The starting design was a 120-residue nanobody directed at a helix-turn-helix transcriptional regulator from Mammaliicoccus.

Target sequence: MYKLKRKKFLVKLVEIDLNGNSFSKLVPINRSYLSNILTGKAKPSELMVLKFAKVLKCDVNEIFEVFDESGE

Starting design: QVQLQESGGGLVQAGGSLRLSCAASGSIRIILYMGWYRQAPGKQRELVAHSYLNFGPDYADSVKGRFTISRDNAKNTVYLQMNSLKPEDTAVYYCNALVFYRGGSYDDYWGQGTQVTVSS

Structure prediction before any mutation:
């Protein structure tokens, strides 16, 4: 399972001159779903995680934390 | 350097309201989030609310529906409207911000805290 590193993600957006709207169009991803991922209300699939990493031009583990469903 | 200055704390009766303010000043390019944590005596500091740039706010479950965070980006200021206050809301409230500096680095900043006391 994947959990977004909220702080790292927000910083990365600024570093590559994106905001929530422009990032959502590039993935693409629904804006409500993006906000739910940011706040932890939704957990992205592995495919979605790879799309985030591709748009941000970074490694998955730079912006996502891998965890076990057992609540590691 | 960045400084966070809280105001608006105090003593209030249960069921009452307070409005906290936090102003950020210094070498600021962008504030990515601003918000509030609180710490009651003998307890761990906990998130109360964050206001994110270009995203919806985040609230602790214990305050949803009672507290409202808002942000004035022109003044680099965040507000916390606290309604229907309960004695368990008694804590020191700390302003917190993630700041991207002029010069390209970033860090989290914390205010000195403001006491909120809710009496029954």
């Amino acid at each position: 399972m994947y959990k977004l590193k909220r702080k790292k993600f927000l910083v990365k957006l600024v570093e590559i001159d994106l905001n929530g709207n422009s990032f959502s169009k590039l993935v693409p991803i629904n804006r409500s779903y993006l906000s739910n991922i940011l706040t932890g209300k939704a957990k992205p699939s592995e495919l979605m995680v790879l799309k985030f990493a591709k748009v941000l031009k970074c490694d998955v583990n730079e912006i996502f934390e891998v965890f076990d469903e057992s609540g590691e | 350097q960045v400084q966070l200055q809280e105001s608006g704390g105090g003593l209030v009766q249960a069921g009452g309201s307070l409005r906290l303010s936090c102003a950020a000043s210094g070498s600021i390019r962008i504030i990515l989030y601003m918000g509030w944590y609180r710490q009651a005596p003998g307890k761990q500091r906990e998130l109360v609310a964050h206001s994110y740039l270009n995203f919806g706010p985040d609230y602790a479950d214990s305050v949803k529906g009672r507290f409202t965070i808002s942000r004035d980006n022109a003044k680099n200021t965040v507000y916390l409207q606290m309604n229907s206050l309960k004695p368990e809301d008694t804590a020191v409230y700390y302003c917190n911000a993630l700041v991207f500096y002029r010069g390209g680095s970033y860090d989290d900043y914390w205010g000195q805290g403001t006491q909120v006391t809710v009496s029954s």

All structures and outcomes here were computed rather than measured. Numbering runs sequentially along each chain, not by an antibody scheme.

The binder's I30, L32 and Y33 (CDR1) and F100 and Y106 (CDR3) covered a greasy helical strip formed by target L10, V11 and V14. In CDR2, Y52 lay against target R6, L10 and L38, and F55 sat among target L10, L13, G20, L34 and L38. Binder D58 and D108 formed salt bridges with target R6 and K7, respectively.

## Round 1: N54D and D58L

Binder N54 grazed target N19 and G20, while D58 paired with target R6 and rested on T39. With both mutations, binding was predicted to be better, and this became the working design.

D54 hydrogen-bonded to the backbone of target G20 and N21 and formed a salt bridge with R31. L58 kept only the T39 contact. Anchoring the loop through a carboxylate may have outweighed the lost R6 bridge, though neither mutation was tested alone.

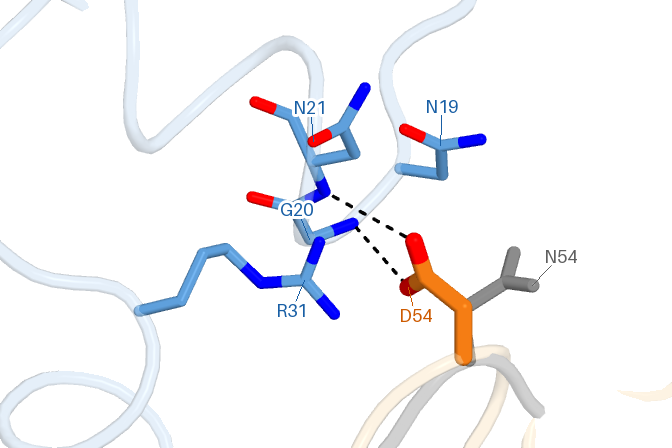
N54D beside target N19, G20, N21 and R31, with the old side chain gray, the new one orange and target residues blue. The close-ups each come from a single predicted structure, whose polar contacts are dashed; a bond that most other predictions lack is treated as absent in the text.

## Round 2: L53R and L98F

Binder L53 now lay on target L10 and V14, and L98 on K7. The mutations rendered the binder more potent in the prediction and were carried forward.

F98 reached target V11 as well as K7, plausibly extending the hydrophobic cover. R53 only brushed target V14, L18 and N19, and D54 lost its salt bridge and its bond to N21.

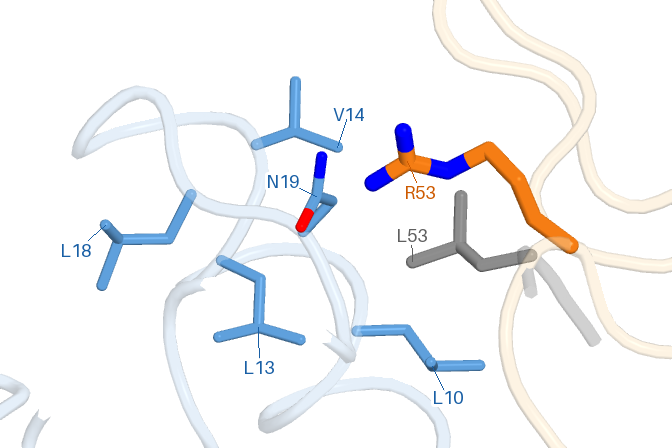
L53R with target L10, L13, V14, L18 and N19.

## Round 3: R29L and D108R

Binder R29 skimmed target V14, and D108 paired with K7. Incorporating these mutations sharply reduced predicted affinity, so they were dropped.

No reliable binding pose emerged. Placing arginine opposite the target's lysine probably turned attraction into repulsion, although R29L may have contributed.

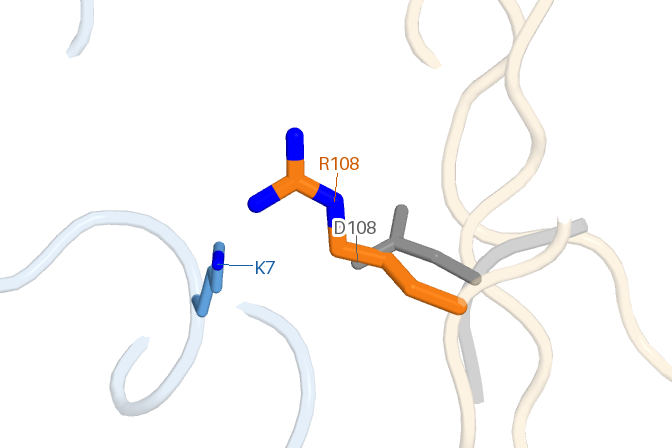
D108R with target K7.

## Round 4: D54N and F55L

Binder D54 hydrogen-bonded to target G20 and R31, while F55 nestled among F9, L10, L13, G20, L34, S35 and L38. The pair severely impaired predicted binding and was discarded.

The complex could not be modelled with confidence. Altering two neighboring anchors at once may have unseated CDR2, but their separate effects were unclear.

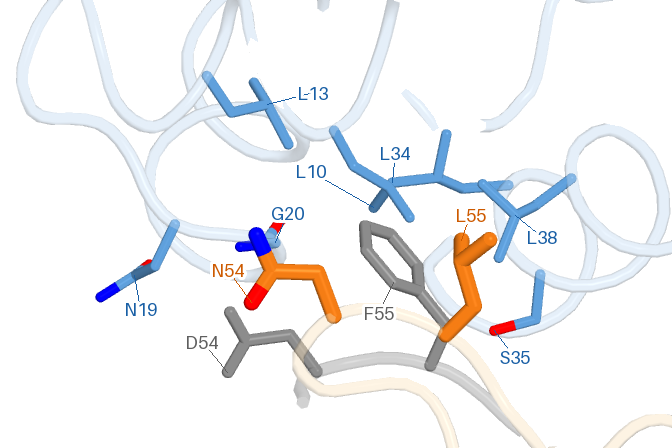
F55L and D54N laid onto the earlier pose, with target L10, L13, N19, G20, L34, S35 and L38.

## Round 5: D54Y and F100L

Binder D54 held target G20 and R31, and F100 covered V11 and V14. Relative to the working design, this variant was predicted to be a far poorer binder and was set aside.

Y54 leaned on target V14 and N19, keeping the backbone bond to R31 but losing the bond to G20. L100 hardly reached V14. A bulky ring was probably a poor substitute for the small carboxylate.

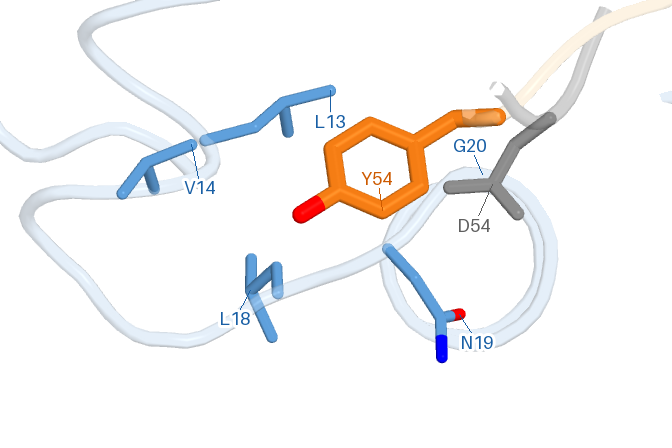
D54Y with target L13, V14, L18, N19 and G20.

## Round 6: Y33Q and Y52T

Binder Y33 rested on target K7 and L10. Y52 contacted R6, L10 and L38, with a hydrogen bond to R6. With both replaced, binding was expected to be much poorer, and the working design stood.

Both new residues made only glancing contacts. Threonine was probably too short to span target R6 and L38, though the two losses were not separated.

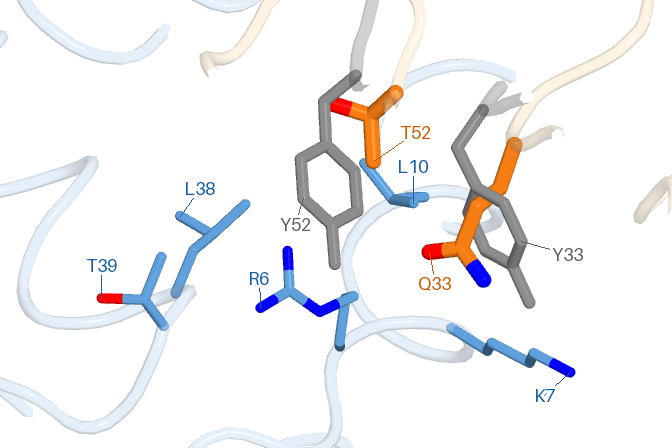
Y52T and Y33Q with target R6, K7, L10, L38 and T39.

## Round 7: G56N and P57S

Binder G56 made a backbone hydrogen bond to target S35, and P57 grazed T39. The mutations left predicted potency about the same and were not kept.

N56 preserved the bond and settled against target S35, while S57 had no stable contact. A backbone bond needs no particular side chain, which may explain the tolerance.

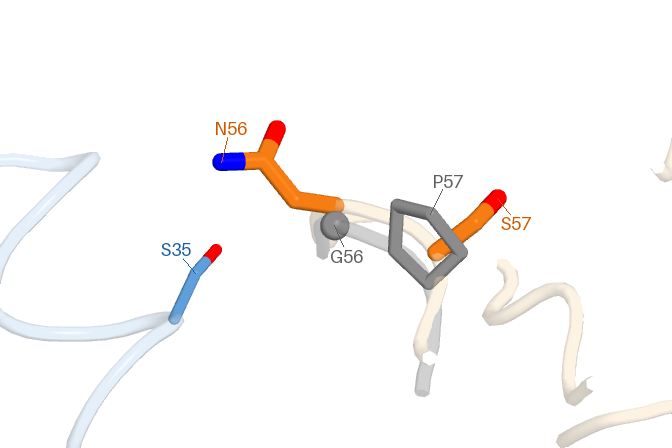
G56N and P57S with target S35.

## Round 8: R53H and D54R

Binder R53 brushed target V14, L18 and N19, and D54 bonded to G20 and R31. Incorporating the pair greatly lowered predicted affinity, and it was dropped.

No dependable pose was found. R54 would bring a long, positive side chain near target R31, a likely mismatch, though R53H was not tested separately.

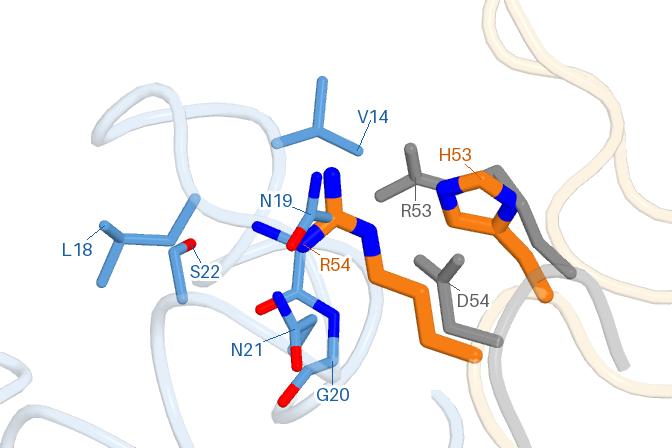
D54R and R53H laid onto the earlier pose, with target V14, L18, N19, G20, N21 and S22.

## Round 9: D54N and F98L

Binder D54 gripped target G20 and R31, while F98 lay across K7 and V11. Restoring the two starting residues impaired predicted binding, so the working design stayed.

N54 lost the hydrogen bonds, and L98 no longer reached target V11. Either loss could explain the decline.

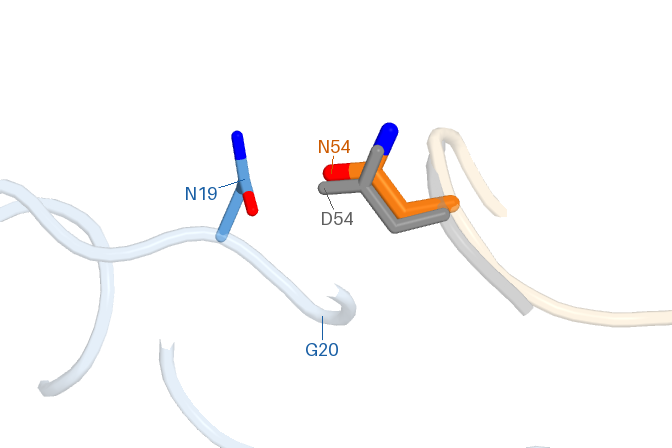
D54N with target N19 and G20.

## Round 10: Y33E and L58Q

Binder Y33 sat on target K7 and L10, and L58 on T39. The variant was predicted to bind about as well as the working design and was not adopted.

E33 formed salt bridges with target R6 and K7, and Q58 still met T39. Binder Y52 lost its R6 hydrogen bond and L10 contact, perhaps offsetting the new charge pairs.

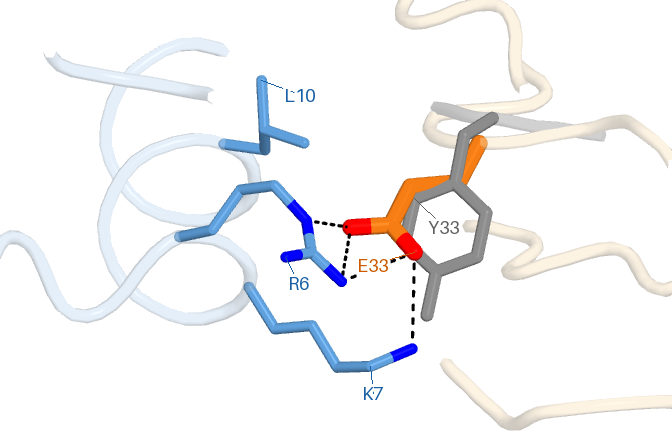
Y33E with target R6, K7 and L10.

## Round 11: F55L and P57T

Binder F55 filled the hollow around target L13, L34 and L38, while P57 skimmed T39. With these mutations, binding was predicted to be better, and both were kept.

L55 touched fewer residues, target G20, L34 and L38, but made a backbone hydrogen bond to S35. T57 remained peripheral. D54 regained its links to target N21 and R31, suggesting that the loop had reseated. Round 4 had paired F55L with D54N, so leucine's value may depend on its neighbors.

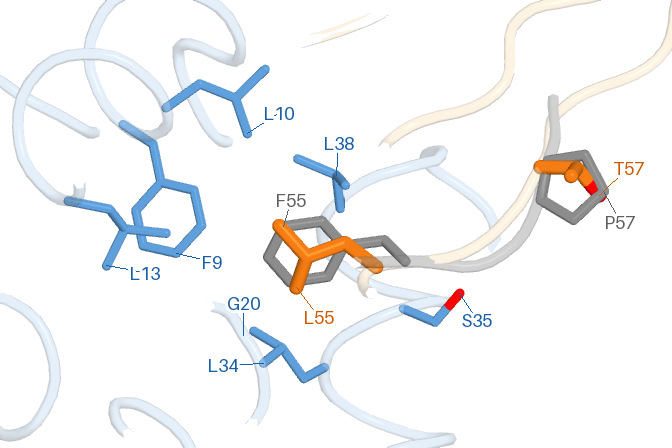
F55L and P57T with target F9, L10, L13, G20, L34, S35 and L38.

## Round 12: D54W and L55Q

Binder D54 bonded to target G20, N21 and R31, and L55 sat against L34 and L38. The mutations rendered the binder far less potent in the prediction and were discarded.

W54 lay on target L10, L13, N19 and G20 without the polar bonds, while Q55 only grazed R31 and S35. The added hydrophobic contact apparently could not replace the two anchors.

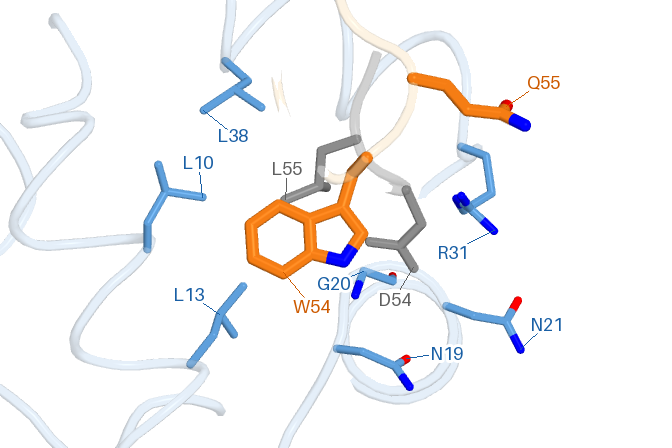
D54W and L55Q with target L10, L13, N19, G20, N21, R31 and L38.

## Round 13: L58V and D108L

Binder L58 rested on target T39, and D108 paired with K7. Incorporating both cut predicted affinity steeply, and neither was kept.

V58 retained its contact, whereas L108 scarcely reached target K7. As in round 3, losing the salt bridge was the likelier cause.

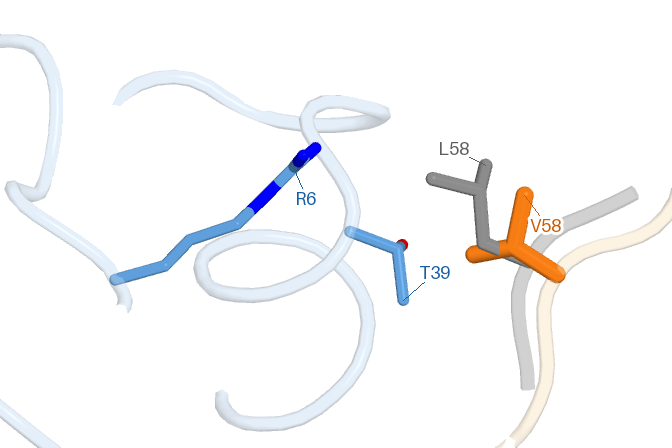
L58V with target R6 and T39.

## Round 14: I30H and L32V

Binder I30 touched target V14, and L32 spanned L10, V11 and V14. The pair greatly weakened predicted binding and was dropped.

H30 still met target V14, but V32 reached only L10, probably leaving the greasy strip poorly covered. Binder K64 also came near the like-charged target K41.

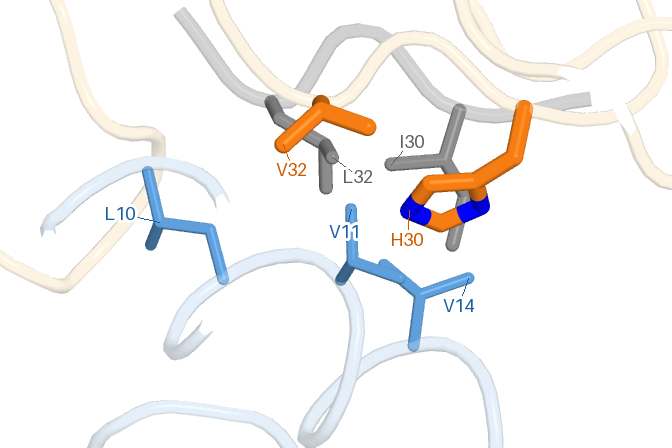
L32V and I30H with target L10, V11 and V14.

## Round 15: R29H and L32S

Binder R29 lightly touched target V14, while L32 covered L10, V11 and V14. Against the working design, the variant was predicted to be a much poorer binder and was set aside.

It had no trustworthy pose. Small, polar serine probably could not cover the strip, consistent with round 14, although R29H may also have mattered.

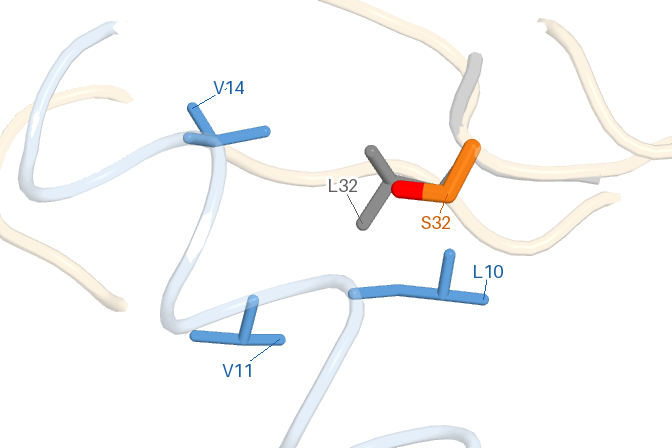
L32S laid onto the earlier pose, with target L10, V11 and V14.

## Round 16: Y33Q and F100H

Binder Y33 lay on target K7 and L10, and F100 on V14. With both mutations, binding was expected to be better, and this became the working design.

Q33 and H100 made only light contacts, while binder Y106 gained target V14. These contacts did not clearly explain the gain. The result did point toward Y52T as the liability in round 6, albeit in a different background.

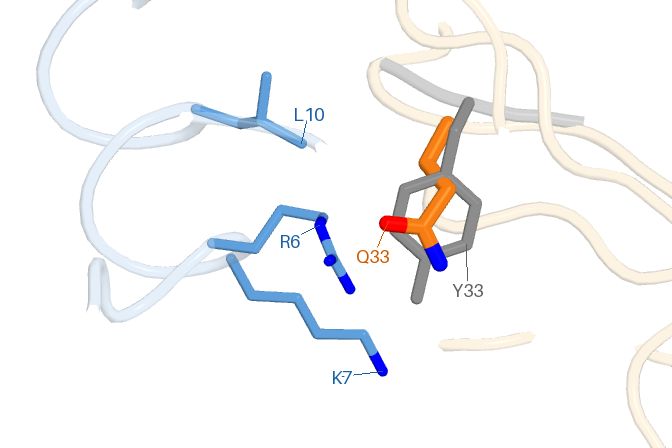
Y33Q with target R6, K7 and L10.

## Round 17: L55Y and G56N

Binder L55 contacted target G20, L34 and L38 and bonded to S35, which G56 grazed. The mutations rendered the binder far less potent in the prediction and were dropped.

No convincing pose emerged. G56N had been tolerated in round 7, in an earlier background, so suspicion fell on tyrosine's hydroxyl entering a hydrophobic hollow that had accepted phenylalanine and leucine.

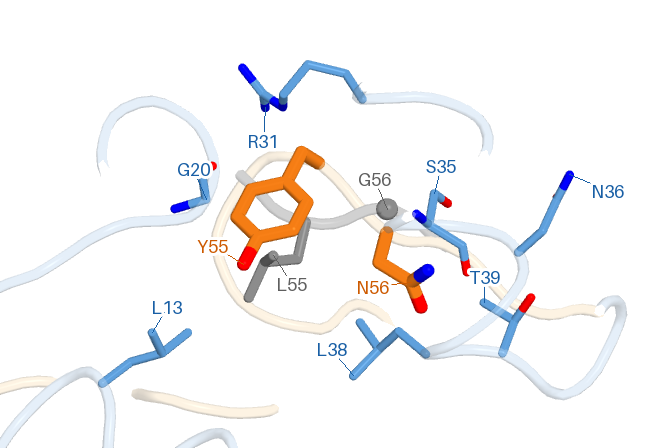
L55Y and G56N laid onto the earlier pose, with target L13, G20, R31, S35, N36, L38 and T39.

## The final design and the target's preferences

The best design came from round 16 and carried Y33Q, L53R, N54D, F55L, P57T, D58L, L98F and F100H. It was predicted to bind far better than the start, with a confidently modelled interface.

Final design: QVQLQESGGGLVQAGGSLRLSCAASGSIRIILQMGWYRQAPGKQRELVAHSYRDLGTLYADSVKGRFTISRDNAKNTVYLQMNSLKPEDTAVYYCNAFVHYRGGSYDDYWGQGTQVTVSS

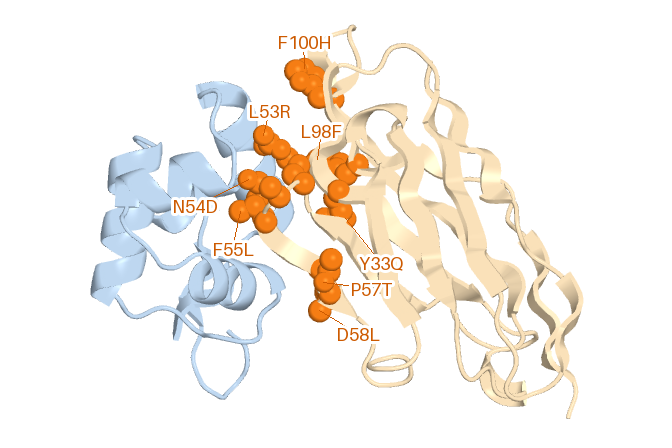
The final complex, with the target pale blue, the binder pale orange and side chains that differ from the start as orange spheres.

Because mutations came in pairs, preferences at single positions remain inferences. The predictions favored two acidic anchors on the binder: D54 for target R31 and the G20–N21 backbone, and D108 for target K7. They also favored hydrophobic cover, with L32, flanked by I30, F98 and Y106, on the target's L10–V11–V14 strip, Y52 across target R6 and L38, and a nonpolar residue at 55 against target L34 and L38. Binder positions 33, 57 and 58 were more permissive.

The predictions disfavored replacing either acidic anchor, whether with neutral, bulky or positive residues, shortening binder residues 32 or 52, and placing a polar group at 55.